# A nanobody against a DUF3223 domain-containing protein

The target is a DUF3223 domain-containing protein from Pseudomonadota: MARGKPVVLDSISFDNQSQAHAFFQEILQRYVPGEIVSPEDSIHLTGLFKRHPSYPEKVGPGVNYFEVKPAEFGSQCFCAVLMDGSKEGFSYKKCVTQRLD

The starting nanobody, numbered sequentially along its chain, is: EVQLVESGGGLVQPGGSLRLSCAASGRTDRIFYMGWFRQAPGQEREFVALIYLFIDSTDYSDSAKGRFTISRDNAKNTVYLQMNSLKPEDTGVYFCAALRVRGKAERYWGQGTQVTVSS

Backbone model:
Amino acid sequence: MARGKPVVLDSISFDNQSQAHAFFQEILQRYVPGEIVSPEDSIHLTGLFKRHPSYPEKVGPGVNYFEVKPAEFGSQCFCAVLMDGSKEGFSYKKCVTQRLD
Amino acid sequence: EVQLVESGGGLVQPGGSLRLSCAASGRTDRIFYMGWFRQAPGQEREFVALIYLFIDSTDYSDSAKGRFTISRDNAKNTVYLQMNSLKPEDTGVYFCAALRVRGKAERYWGQGTQVTVSS
Repeated sequence: MARGKPVVLDSISFDNQSQAHAFFQEILQRYVPGEIVSPEDSIHLTGLFKRHPSYPEKVGPGVNYFEVKPAEFGSQCFCAVLMDGSKEGFSYKKCVTQRLD
Repeated sequence: EVQLVESGGGLVQPGGSLRLSCAASGRTDRIFYMGWFRQAPGQEREFVALIYLFIDSTDYSDSAKGRFTISRDNAKNTVYLQMNSLKPEDTGVYFCAALRVRGKAERYWGQGTQVTVSS
């Protein structure tokens, strides 16, 4: 039974989804809501966001930058700020587990 | 402050090609991307292409994909836009942009270079 697939992004590859989850969790924890993600960390998010379920529909203008916003239960999540000014909050967990067959 | 200087615009017939250049100077540390936008008369600026400076990953608008190529000269903080198979709808002022992130996101613009595609 396959337990996980490698996660291959433009900037980095992981042997499995658990490694990718841990990596992006660590990035997220570097920030508090309202902060903008550094260029170095954002490079990994550009590749991850391409796995987002809404990517084909919402990415046409491209990603301007990433930020962190409040989420449910006192948590936080990444948010893509697009070139047209629109914002897309997203779960890195969903992006990691999204199948790209 | 980041200063951006474009060059390479001009008049070309449909099907023709142009190569735009943009040189960045000043505070060029922490730039996330450099790229190109364009603006036709009466329209808002629209995204064309970008290149992320920490890795040579690129993105294109649907209208640019397959016809335009963004690249950079690693030694000179310069990006290029090779535009092939130009169409009249590509006409507009092409602006270089850079996004610098240090606690806040600041997008810098060049002065623009005119591209005109007419038969």

All structures and binding changes described here are computed predictions, not laboratory measurements.

1. F54Y+I55E alters the binder's CDR2, where F54 rests against target P39, E40 and I43, and I55 against target S11 and I43. Predicted binding is weaker, so the starting design remains the template. The mutant cannot be placed reliably, but a charged glutamate plausibly suits the nonpolar I43 poorly.

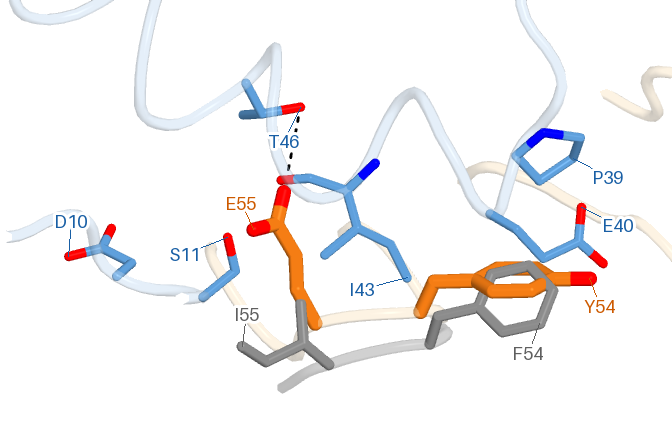
F54Y+I55E near target S11, P39, E40 and I43, with old side chains gray, new ones orange and target residues blue. Only one of the repeated predictions is pictured each time, with dashes for its possible hydrogen bonds; the text follows the consensus of the predictions, so the two can differ.

2. Y52L+R102G replaces a CDR2 tyrosine lying against target T46 and a CDR3 arginine with no lasting target contact. Predicted affinity rises sharply, and this mutant becomes the template. L52 still meets T46, and G102 has no steady partner, so contacts do not explain the gain. A less bulky fit or a more flexible CDR3 could contribute.

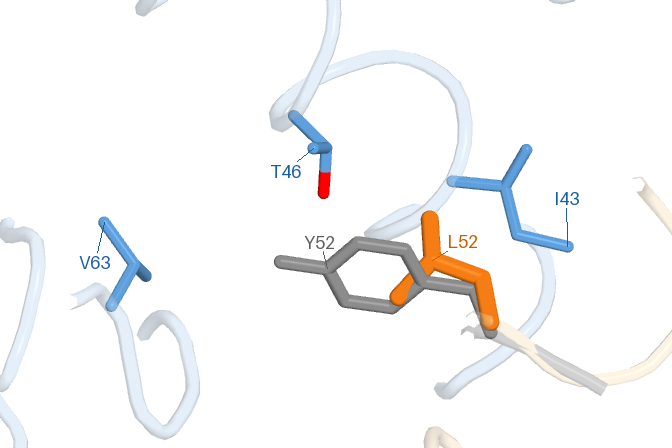
Y52L beside target I43, T46 and V63.

3. In S57K+R107S, CDR2 gives up a serine hydrogen-bonded to target D10, and CDR3 an arginine that grazes target N64 and M83. Computed binding goes down steeply. No dependable binding geometry emerges; although lysine could in principle pair with D10, it may be too long for this spot.

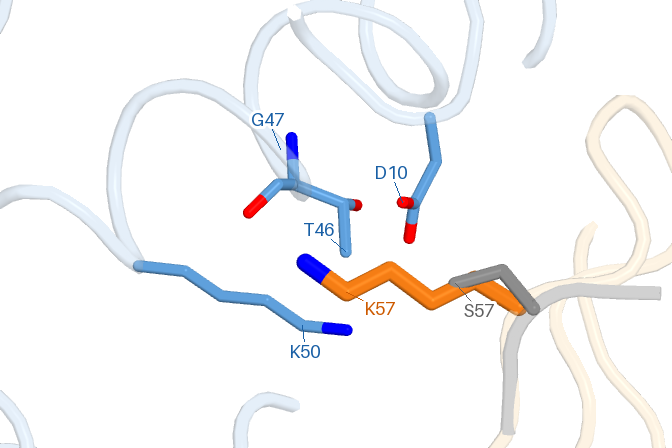
S57K overlaid on the template's pose, near target D10 and K50.

4. I55Q+S57R changes the CDR2 isoleucine touching target S11 and I43 and the serine bonded to target D10. The pair is predicted to destabilize the complex greatly, leaving the new contacts uncertain. Glutamine may cover I43 poorly, while arginine may be crowded or repelled by nearby target K50.

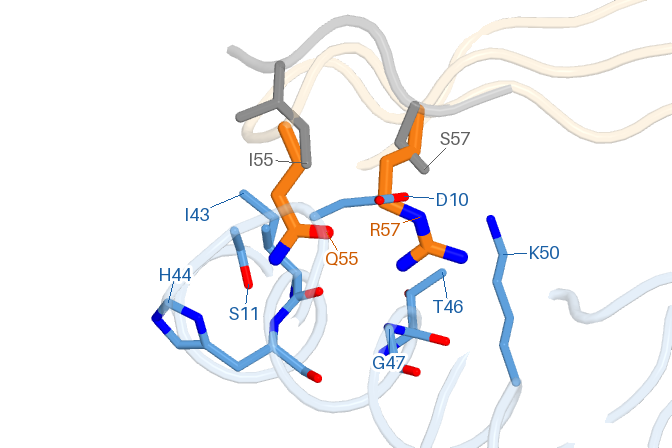
I55Q+S57R overlaid on the template's pose, near target D10, S11, I43 and K50.

5. L52Y+L53I+D59M lies wholly in CDR2. L52 contacts target T46, L53 has no consistent partner, and D59 skims target Y55, V59, G62 and V63. The mutant badly underperforms in silico and has no well-defined placement. Restoring tyrosine may undo the earlier gain, although the other swaps could share the blame.

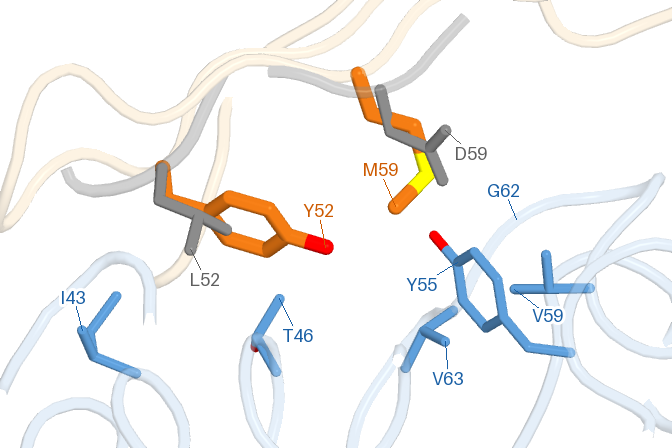
L52Y and D59M with target T46, Y55, V59 and V63.

6. F32Y+L52I modifies the CDR1 ring that covers target P39, S42 and I43, together with the leucine on target T46. Predicted binding is much weaker, and the interface is unresolved. An added hydroxyl on the ring, or isoleucine's branching close to the backbone, might disturb the fit against this target helix.

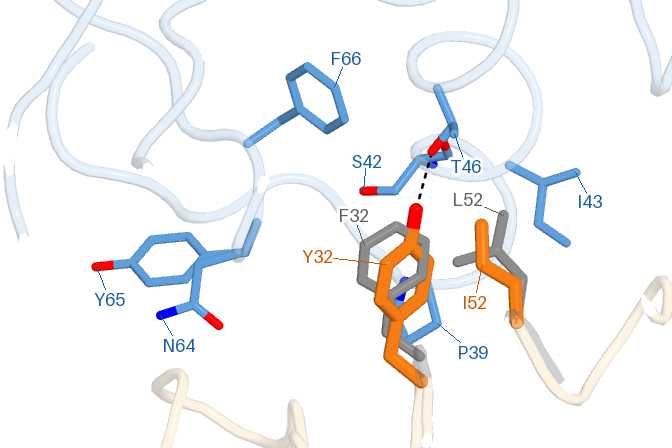
F32Y+L52I against target P39, S42, I43 and T46.

7. F32L+R107W removes that same ring from target P39, S42 and I43, and replaces the arginine at the fringe of target N64 and M83. Predicted affinity falls far below the template's. With no trustworthy pose, the cause is conjectural: leucine may cover too little of the helix, or tryptophan may be too bulky.

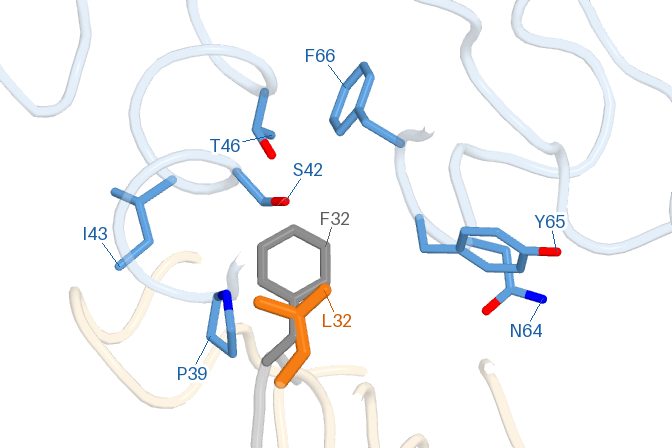
F32L facing target P39, S42 and I43.

8. I31T+S57V+T58A exchanges the serine bonded to target D10 and two peripheral residues: CDR1's I31, which brushes target P39, and CDR2's T58, which brushes target K50. The combination is predicted to stabilize the complex and becomes the template. V57 sits against D10, while T31 and A58 make no steady contact. The hydrogen bond thus appears dispensable, perhaps because compact valine fills the space well.

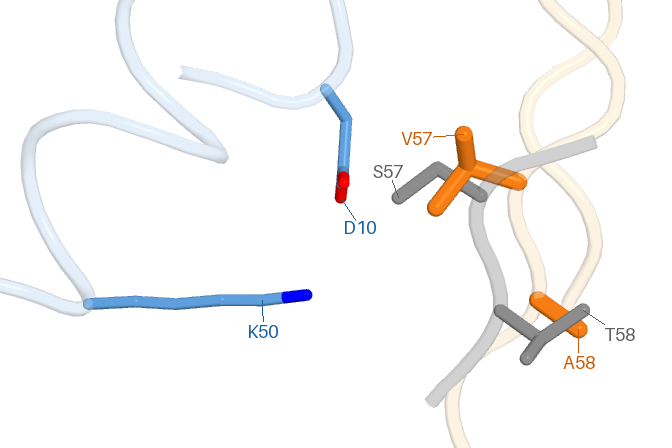
S57V and T58A beside target D10 and K50.

9. F32Y+V101L+R107I alters the ring on target P39, S42 and I43, the CDR3 valine on target I36 and P39, and an arginine that in this template hydrogen-bonds to target N64. Computed binding goes down. Y32 keeps P39 and S42 and hydrogen-bonds to target T46 and the S42 backbone, but loses I43. L101 trades I36 for target Y65, and I107 disengages. The new bonds apparently fail to repay the lost contacts.

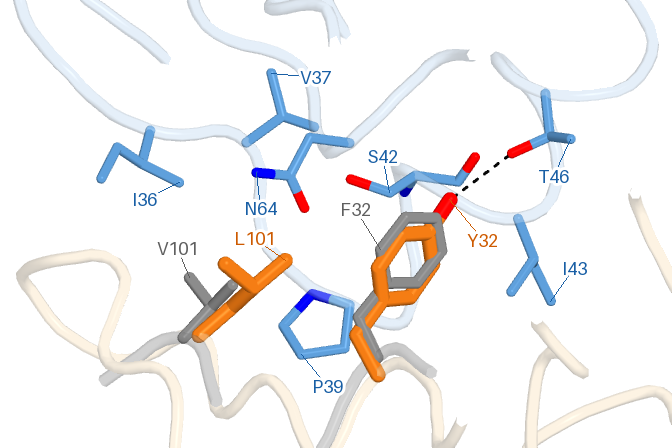
F32Y and V101L among target I36, P39, S42, I43 and T46.

10. Both swaps in R30K+F32Y fall in CDR1, where R30 lightly touches target P39 and F32 covers target P39, S42 and I43. Predicted binding is far weaker, with no reliable geometry. Every mutant carrying Y32 has lost ground, suggesting that the hydroxyl is unwelcome, though it is never tested alone.

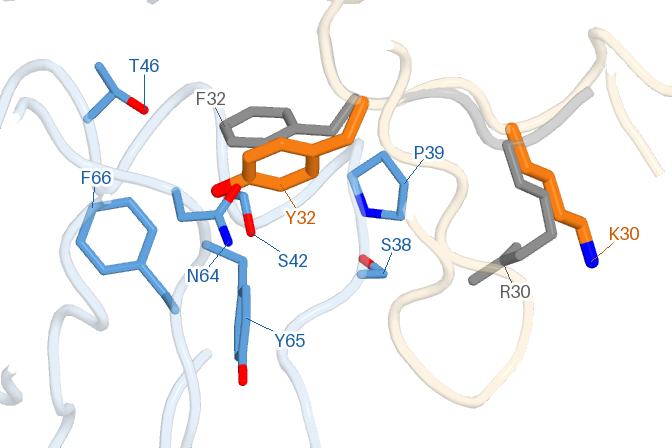
R30K+F32Y overlaid on the template's pose, near target S38, P39, S42 and T46.

11. L50W+F54M+A105F replaces a CDR2 leucine grazing target V63 and M83, the ring on target P39, E40 and I43, and a CDR3 alanine against target Y65. Predicted affinity falls steeply, and the new contacts cannot be assigned. The enlarged side chains may crowd the interface, and methionine lacks the flat face of F54.

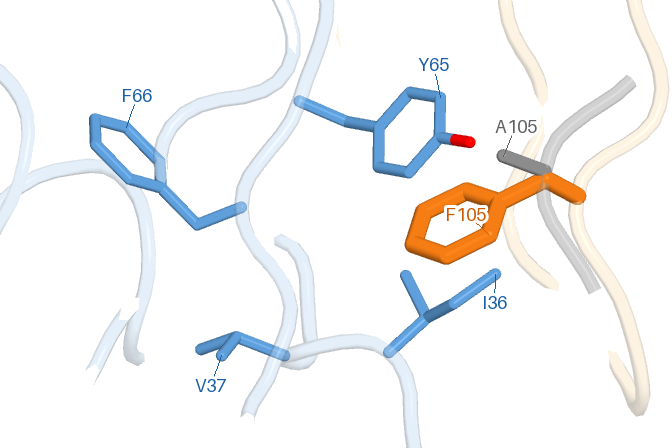
A105F overlaid on the template's pose, near target I36 and Y65.

12. F54Y+G103R adds a hydroxyl to the ring on target P39, E40 and I43, and replaces a CDR3 glycine that skims target I36. This mutant outperforms the template in silico and takes its place. Y54 keeps the same partners and R103 still only skims I36, so the contacts offer no clear explanation. Tyrosine's acceptability here points to I55E as the likelier liability in mutant 1, although the templates differ.

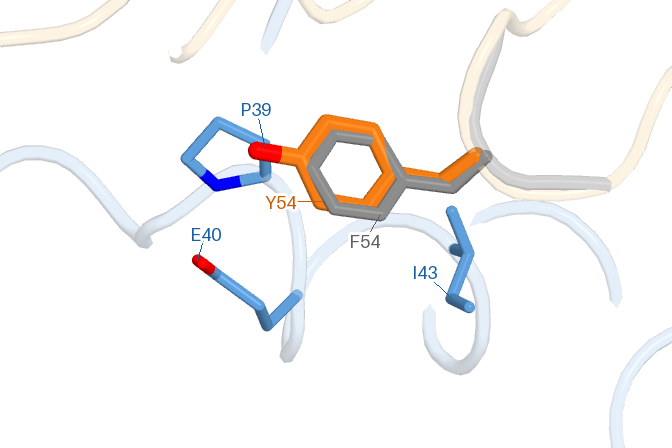
F54Y against target P39, E40 and I43.

13. L50D+V57P+L99K affects the leucine bordering target V63 and M83, the valine on target D10, and a CDR3 leucine against target N64. It is predicted to destabilize the complex severely, and no clear pose results. Charges in place of the leucines may be costly to bury, and proline may distort CDR2.

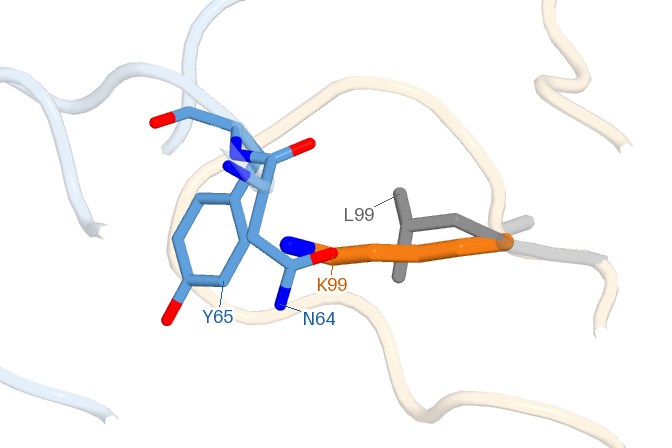
L99K overlaid on the template's pose, near target N64 and Y65.

14. V57K+R107V exchanges the valine resting on target D10 and the arginine now just reaching target N64 and M83. Computed binding drops sharply, leaving the arrangement uncertain. As in mutant 3, either a long cation at binder position 57 or the loss of R107 could be responsible.

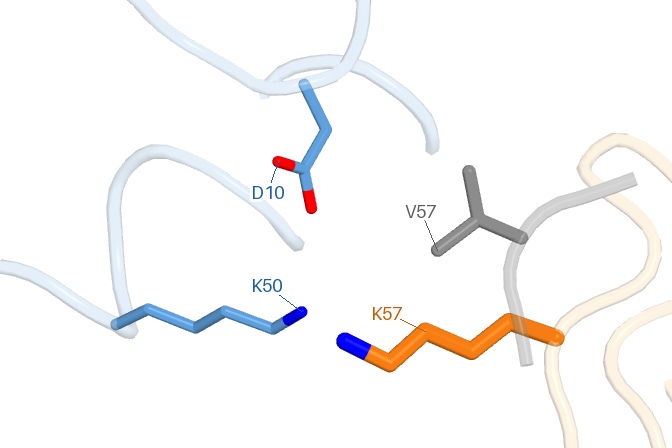
V57K beside target D10 and K50.

15. Y33T+V101Y replaces a CDR1 tyrosine that hydrogen-bonds to target N64 and leans on both N64 and M83, plus the valine on target I36 and P39. The mutant underperforms by a wide margin in silico. Its placement is unreliable, but threonine is probably too short to reproduce Y33's contacts, and tyrosine may overfill the valine's site.

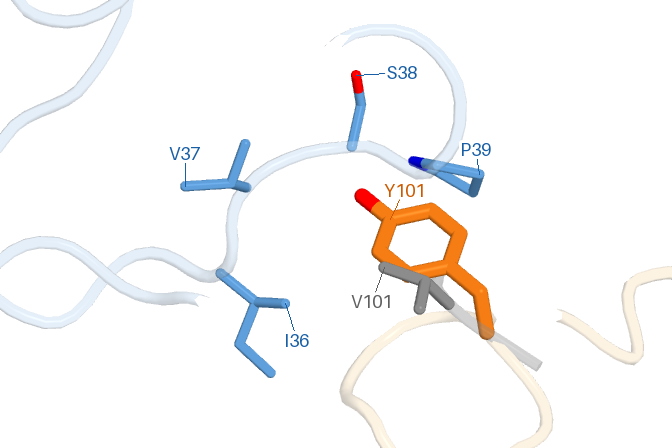
V101Y near target I36, V37, S38 and P39.

16. Y54F+A105R removes the hydroxyl from the ring on target P39, E40 and I43, and lengthens the alanine nestled against target I36 and Y65. Predicted binding is much weaker, without a credible pose. Because earlier templates accommodate F54, arginine is the likelier culprit, consistent with the loss that accompanies A105F.

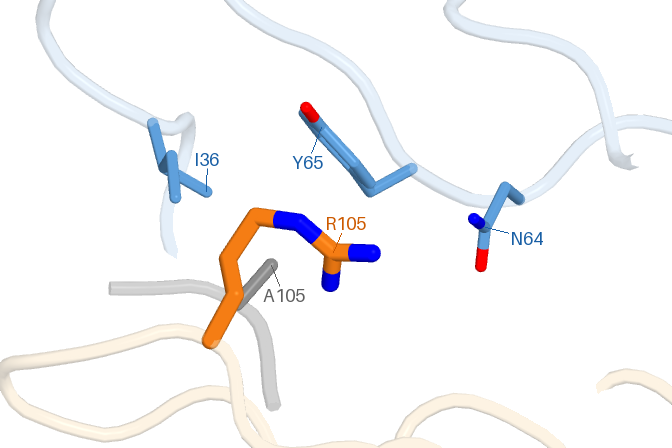
A105R beside target I36, N64 and Y65.

The best design is mutant 12, which carries I31T+Y52L+F54Y+S57V+T58A+R102G+G103R. Its interface is confidently modelled, and its predicted binding is far stronger than the starting nanobody's.

Its sequence is: EVQLVESGGGLVQPGGSLRLSCAASGRTDRTFYMGWFRQAPGQEREFVALILLYIDVADYSDSAKGRFTISRDNAKNTVYLQMNSLKPEDTGVYFCAALRVGRKAERYWGQGTQVTVSS

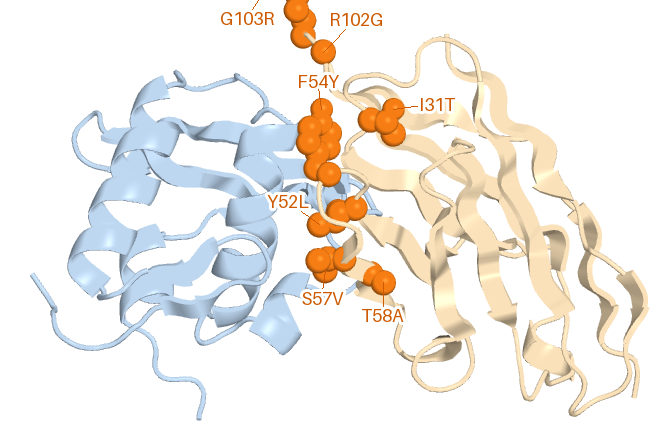
The final complex, with the target pale blue, the binder pale orange and side chains that differ from the start as orange spheres.

The predictions favor a binder that covers the target helix from P39 to T46 with largely nonpolar side chains: phenylalanine at binder position 32, an aromatic ring at 54, leucine at 52 and isoleucine at 55. A compact, uncharged residue at 57 suits the contact with target D10. On the neighboring surface, binder Y33 and L99 meet target N64, Y33 and framework F37 and F47 gather around target M83, and the small V101 and A105 fit beside target I36.

The predictions disfavor long cations at binder position 57, polar replacements at 55, bulk at 101 or 105, and replacement of F32 or Y33. Every mutant lacking R107 also fares worse, despite that residue's mostly marginal contacts. Because all swaps come in combinations, these preferences for single positions remain inferences.